Designing a nanobody against RimM

The target, ribosome maturation factor RimM from a Chloroflexota bacterium: MSSSTSKPTSEPLAVARVMGVRGLKGDLRVMSLTDAPERLSVGELVVVEGETAPREILEAGIAKHGPVLRLVGITDRDEASSLIGRHLMAPEPPDDLPAGTYWWHELEGLEVITTNGRAIGLLEEVFRVGSNEVYRVVGSDGEVLVPSLQSIVVKIDVTAGQMTIHDPAEWLEEV

The starting nanobody: DVQLVESGGGLVQPGGSLRLSCAASESLFRLGSYAWYRQGPGEQRELVAVIIGQIFILYADSVKGRFTISRDNAKNMVYLLMSNLRPEDTAVYYCNRFKDGPWGQGTQVTVSS

Folding the sequences together gives this model.
């Protein structure tokens, strides 16, 4: 059963399309639709278009005509042939995130306050610059960009709808 | 209101360096956060680098290690030092306080042999 949790981009991602079958053991010839080749590695999960439960990639390789995958539960040519033409989708992220990580939709709309309880504004946007995230917070005094650093963000309480940060006047001037 | 004027673009060979300047006319420059964007031919404008306050600096992966954003509070200037330039860095470069404009005219950087 697929997770109901949304991904940061909010749209399902097709990572491959099944182009054919190879051999008798259920191997699938696929066309990669992703620039992230690790999504088609052994141990990764995909969801076959038209199914709800993810399938683990048991084997992955490159053959003469492109990538070849073998999926859990697809064990013969007839089963593999039934998948021709379908997309393989990235699964929903797991419901449980590591502590201190959050889905972007859970962060958007939080009230951002200082450690003394002063309101800064609402978290309107999360965006990434390189490998780092920045929160765009908009209030009556305008926009504040908040780096997602533990030295700045003290607490995130998505249940209470609040994010607590150190006062921007302190860290914006820090040299 | 904020007015930002970009300058310092030009023609440079691959592997070369160039420093862009952004002159800001706002009274609270020291508290501001500033970003450099670029737009290549037929492409969307993309964020290249941002400086948040005085010390929090982030770069797009495509320029990390080659570009350096900095600021000079005495002159109300933001800089982008571009090193080891590549043809794909060819673009009009814009400075902005972040978010949707107003955009200046930008400064053209062209990297070709």
């Amino acid at each position: 059963m697929s997770s109901s949790t949304s991904k940061p981009t909010s749209e399902p991602l097709a990572v491959a399309r099944v182009m054919g079958v190879r051999g008798l053991k259920g191997d699938l010839r696929v066309m990669s639709l992703t620039d992230a080749p690790e999504r088609l590695s052994v141990g990764e999960l995909v969801v076959v278009e038209g199914e709800t439960a993810p399938r683990e990639i048991l084997e992955a390789g490159i053959a003469k005509h492109g990538p070849v995958l073998r999926l859990v539960g697809i064990t013969d040519r007839d089963e593999a042939s039934s998948l021709i033409g379908r997309h393989l989708m990235a699964p929903e992220p797991p419901d449980d995130l590591p502590a201190g990580t959050y889905w972007w939709h859970e962060l958007e709309g939080l009230e951002v306050i200082t450690t003394n309880g002063r309101a800064i504004g609402l978290l309107e946007e999360v965006f990434r610059v390189g490998s780092n995230e920045v929160y765009r917070v908009v209030g009556s005094d305008g926009e504040v960009l908040v780096p997602s650093l533990q030295s700045i963000v003290v607490k995130i309480d998505v249940t209470a709808g609040q994010m607590t940060i150190h006062d921007p006047a302190e860290w914006l001037e820090e040299v | 209101d904020v007015q930002l004027v970009e300058s310092g673009g030009g023609l440079v060979q691959p592997g070369g360096s160039l420093r862009l300047s952004c002159a800001a006319s706002e009274s609270l420059f020291r508290l501001g956060s500033y970003a450099w964007y670029r737009q290549g031919p037929g492409e969307q404008r993309e964020l290249v680098a941002v400086i948040i306050g005085q010390i929090f600096i982030l770069y797009a992966d495509s320029v990390k290690g080659r570009f350096t954003i900095s600021r000079d509070n005495a002159k109300n200037m933001v800089y982008l030092l571009m090193s080891n330039l590549r043809p794909e860095d060819t673009a009009v470069y814009y400075c902005n306080r972040f978010k949707d404009g107003p955009w200046g005219q930008g400064t053209q950087v062209t990297v070709s042999s």

The site combines strands bearing target F127, V129, V134, L145 and P147 with a stretch running from W171 through acidic E173 and E174 to V175. The nanobody meets it mainly through its CDR2 loop, helped by CDR1, CDR3 and the framework. Numbering is sequential along each chain, not by an antibody scheme. Substituted positions are always the binder's, and the residues they touch are the target's. All structures and binding changes here are computed, not measured.

In the starting design, our first running best, CDR2's I55 lies against target E174 and V175, while I57 makes no steady contact. Would I55R/I57T leave predicted binding unaffected?

Prediction: No, binding rises, and this mutant becomes the running best. R55 keeps both contacts and forms a salt bridge with E174, while T57 stays off the target. The new charge pair is the likely reason, though neither substitution is tested alone.

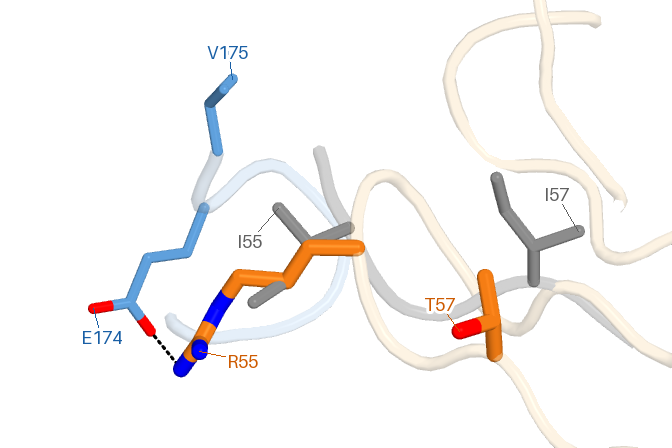
I55R/I57T beside target E174 and V175, with old side chains gray, new ones orange and target residues blue. Here and below, any dashes link polar atoms that lie close in one sampled model; the text follows the consensus of the predictions, so the two can differ.

S33 in CDR1 touches target L145, I52 in CDR2 rests on V134, L145 and P147, and F98 in CDR3 meets F127, R136, E143 and L145. Does S33A/I52L/F98R at least match the running best?

Prediction: No, it falls far short, with no reliable pose. All three changes surround L145, and arginine may suit this greasy patch poorly, especially near positive R136.

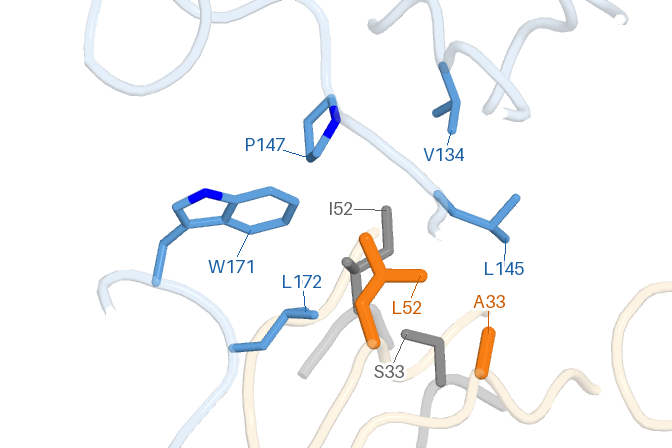
I52L and S33A with target V134, L145 and P147.

Within CDR2, V50 touches target V129, L58 touches V129 and N132, and R55 pairs with E174. How does binding shift, if at all, with V50D/R55A/L58Q?

Prediction: It shifts sharply downward, and the model cannot place the binder confidently. Polar groups probably make poor cover for V129, and alanine cannot form the salt bridge.

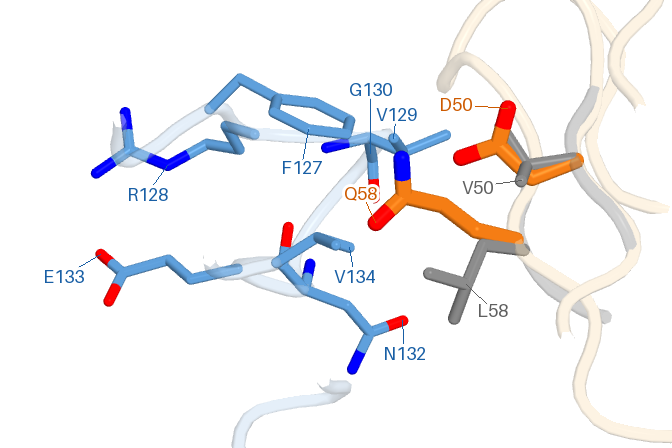
L58Q and V50D, laid onto the earlier pose, near target V129 and N132.

R30 in CDR1 forms a salt bridge with target E173, and I52 covers V134, L145 and P147. Is it true that R30T/I52G would leave binding unchanged?

Prediction: No, binding drops steeply, and no dependable pose emerges. Threonine lacks the charge and glycine has no side chain to fill the hydrophobic patch, so either loss could be responsible.

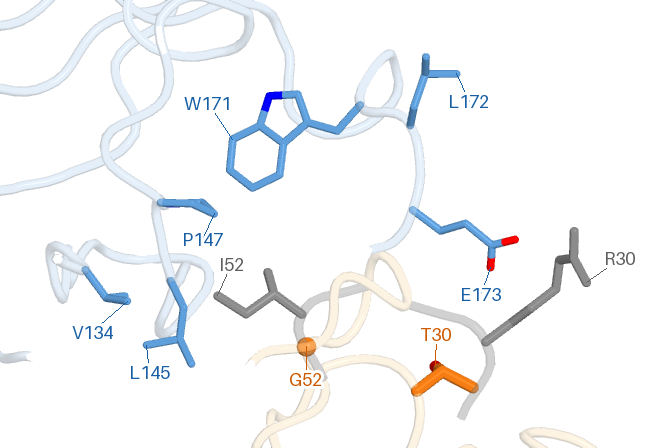
I52G and R30T with target V134, L145, P147 and E173.

R30W/V50D replaces the same partner of target E173, along with the valine against V129. We need a binder at least as good as the running best, so does it clear that bar?

Prediction: No, it misses by a wide margin, and its placement is uncertain. Both mutants carrying V50D fare badly, which fits a cost for burying charge against V129, but each also removes a salt bridge.

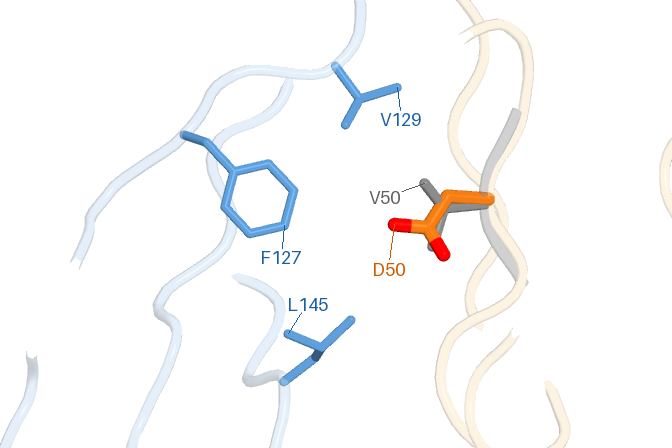
V50D, laid onto the earlier pose, near target F127, V129 and L145.

G53 in CDR2 only grazes target L172, while F98 lies against F127, R136, E143 and L145. Which way, if any, does G53E/F98L move binding?

Prediction: Far downward, without a trustworthy pose. Leucine offers less flat surface than a ring, and glutamate may crowd the loop or be repelled by the acidic stretch nearby.

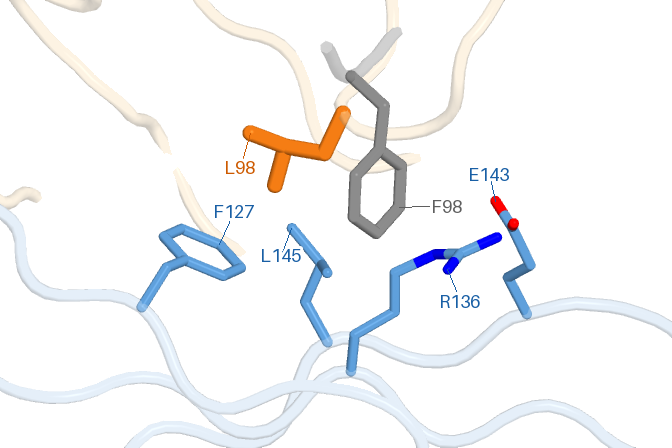
F98L, laid onto the earlier pose, among target F127, R136, E143 and L145.

L31 in CDR1 rests against target E173, and F98 still covers the patch around F127 and L145. Would binding be indifferent to L31R/F98Y?

Prediction: No, it improves, and both substitutions join the running best. R31 forms a salt bridge with E173 and reaches A169. Y98 keeps F127, R136 and L145, and gives up E143 for a hydrogen bond to E125. Each plausibly helps by offering an acidic residue a polar partner.

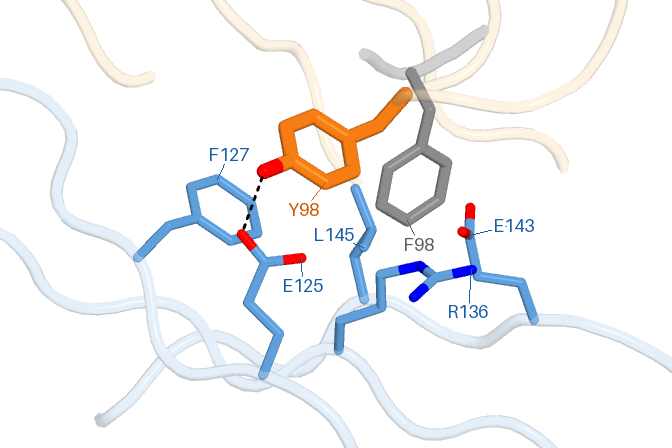
F98Y with target E125, F127, R136 and L145.

R31 now touches target A169 and pairs with E173, and the backbone of Y59 in CDR2 hydrogen-bonds to that of G130. Does R31Y/Y59H hold its own against the running best?

Prediction: No, it falls short. Y31 trades the salt bridge for a hydrogen bond to E173 and loses A169, while H59 merely brushes V129 and G130. Binder D61 gains contact with G130 and binder D100 pairs with R136, but these apparently do not compensate.

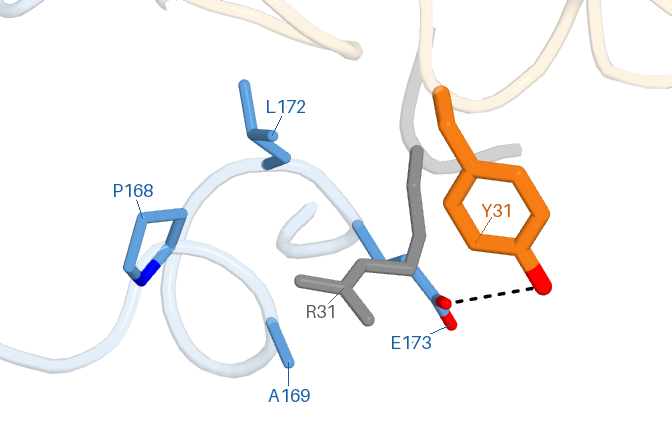
R31Y near target A169 and E173.

In CDR2, I52 covers target V134, L145 and P147. Q54 makes a backbone hydrogen bond with L172 and touches E173 through V175, and F56 nestles among P147, L149, I152 and W171. What happens to binding with I52F/Q54F/F56M?

Prediction: It shifts strongly downward. F52 keeps its partners, but F54 retains only E174, M56 loses P147, and binder R55 lets go of E174 and V175. CDR3 picks up contacts, yet the loosened hold of CDR2 probably matters more.

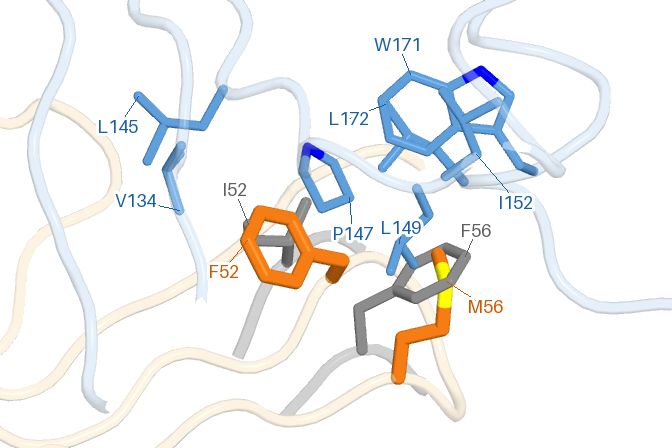
I52F and F56M with target V134, L145, P147, L149, I152 and W171.

S33 touches target L145, and Y98 hydrogen-bonds to E125 while resting on F127, R136 and L145. Is it true that S33R/Y98T would make no difference to binding?

Prediction: No, binding drops greatly, and the model settles on no convincing pose. Threonine is probably too small to replace the ring, and arginine may be too bulky beside L145.

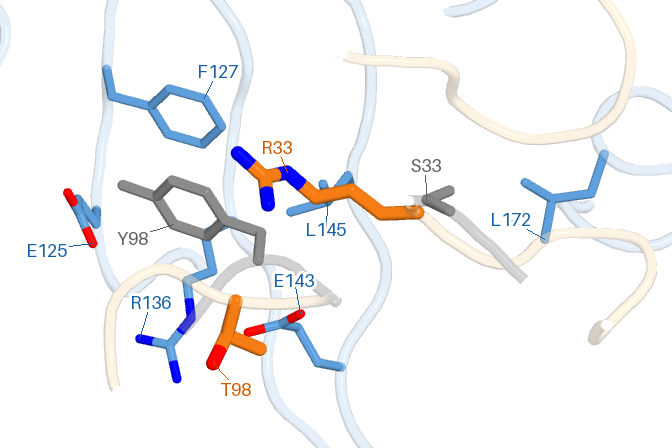
Y98T and S33R, laid onto the earlier pose, near target E125, F127 and L145.

G53 sits at the edge of target L172, and F56 fills the space among P147, L149, I152 and W171. Is G53R/F56L at least as good as the running best?

Prediction: No, it is far weaker, with no reliable placement. Mutants with either charge at 53 fare badly, hinting that the loop needs glycine's small size or flexibility, though leucine may also underfill the pocket at 56.

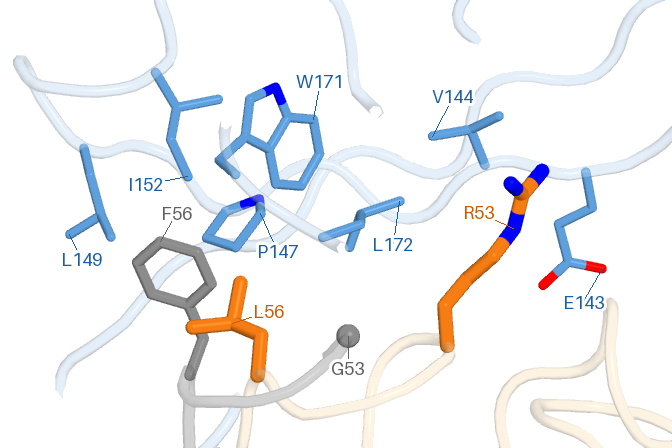
F56L and G53R with target P147, L149, I152, W171 and L172.

S33A/Y98F removes two hydroxyl groups, from the serine against target L145 and the tyrosine bonded to E125. How does binding shift, if at all?

Prediction: It shifts a long way down. A33 hardly reaches L145, and F98 leaves E125 and R136 to lie on F127, V129, V134 and L145. Binder L47, Q54 and R55 each lose a contact. Since earlier running bests carry F98, suspicion falls on S33A, but the contacts do not fully explain so large a drop.

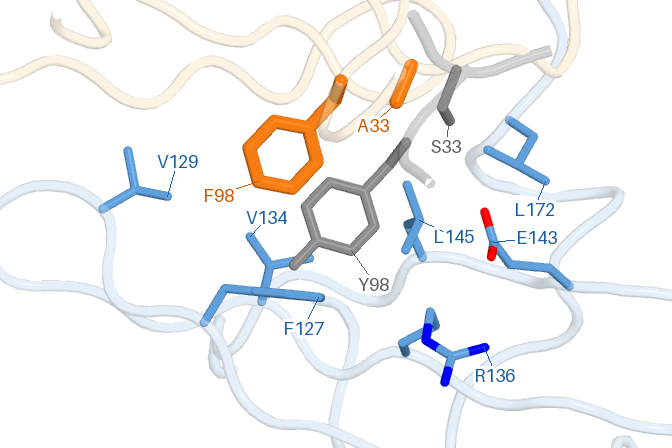
Y98F and S33A with target F127, V129, V134 and L145.

F29 in CDR1 has no steady target contact. In CDR3, Y98 bonds to target E125 and covers F127, R136 and L145, while K99 forms a salt bridge with E125. Would F29D/Y98W/K99P leave binding unaffected?

Prediction: No, binding rises, and all three substitutions enter the running best. The pose shifts: W98 lies on F127, V134 and L145, P99 meets F127, and D29 stays clear. Binder R31 gains L172, D61 gains G130 and D100 pairs with R136, while S33 loses L145 and L47 loses F127. Broader hydrophobic cover and a stiffer loop may outweigh the lost bonds to E125.

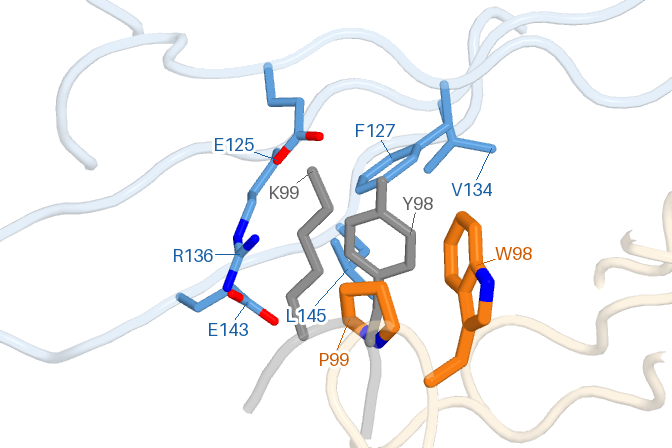
Y98W and K99P with target E125, F127, V134 and L145.

I52 still rests on target V134, L145 and P147, and L58 on V129 and N132. Does I52P/L58S reach the standard of the running best?

Prediction: No, it falls well below. The binder moves, with P52 now touching W171 and S58 hydrogen-bonding to S151. Binder Q54 loses E174, R55 loses V175 and F56 loses P147. Shrinking two hydrophobic anchors likely unseats CDR2.

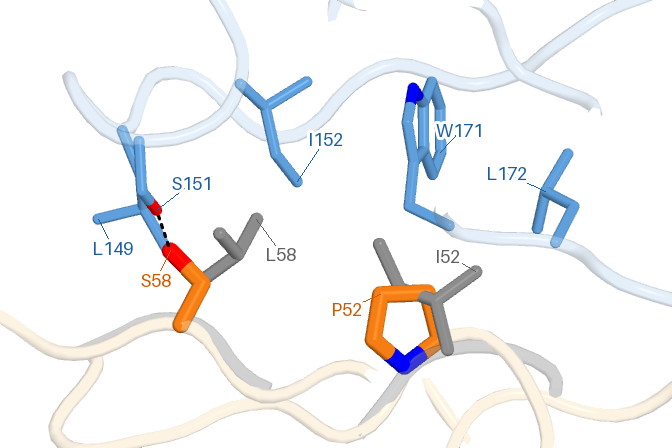
I52P and L58S, with the old binder laid onto the new pose, near target S151 and W171.

R55 pairs with target E174 and touches V175, F56 sits among P147, L149, I152 and W171, and P99 rests on F127. Where does R55Y/F56I/P99Y take binding?

Prediction: Downward. Y99 keeps F127 and adds hydrogen bonds to R136 and E143, but Y55 loses the salt bridge and V175, and I56 loses L149 and I152. Binder I52 also loses L145, Q54 loses V175 and D100 parts from R136. These losses seem to exceed the gains.

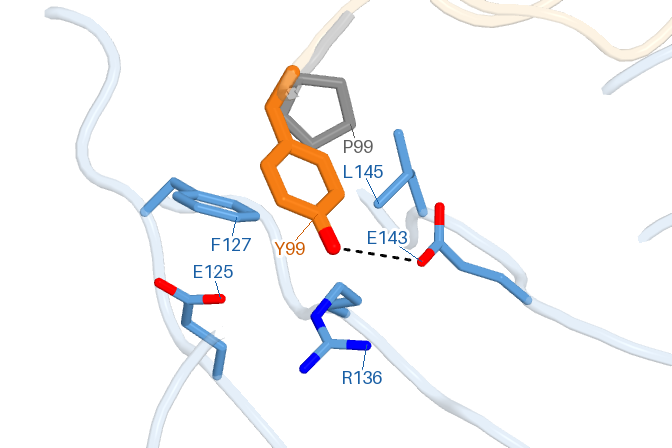
P99Y, with the old binder laid onto the new pose, near target F127, R136 and E143.

The best design overall carries F29D/L31R/I55R/I57T/F98W/K99P. It has a confidently modelled interface and is predicted to bind far better than the start.

Its sequence: DVQLVESGGGLVQPGGSLRLSCAASESLDRRGSYAWYRQGPGEQRELVAVIIGQRFTLYADSVKGRFTISRDNAKNMVYLLMSNLRPEDTAVYYCNRWPDGPWGQGTQVTVSS

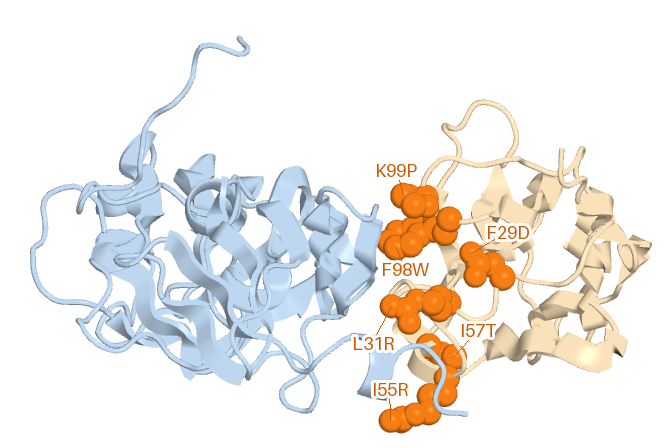
The final complex, target pale blue and binder pale orange, with side chains that differ from the start as orange spheres.

Because every mutant combines substitutions, the lessons for single positions are inferences. The predictions favor a hydrophobic center: binder I52 on target V134, L145 and P147, F56 among P147, L149, I152 and W171, and V50 and L58 over V129. They favor an aromatic ring at binder 98 against F127 and L145, with tryptophan followed by proline in the best design.

At the edge they favor complementary charges: arginines at binder 30 and 31 for target E173, another at 55 for E174, and binder D100 for R136, although it lies close to like-charged E143. They also favor keeping binder S33, G53 and Q54, whose backbone bonds to target L172. They disfavor charged or smaller side chains in the hydrophobic center, losing the ring at 56 or 98, and giving up the arginines that face the acidic stretch.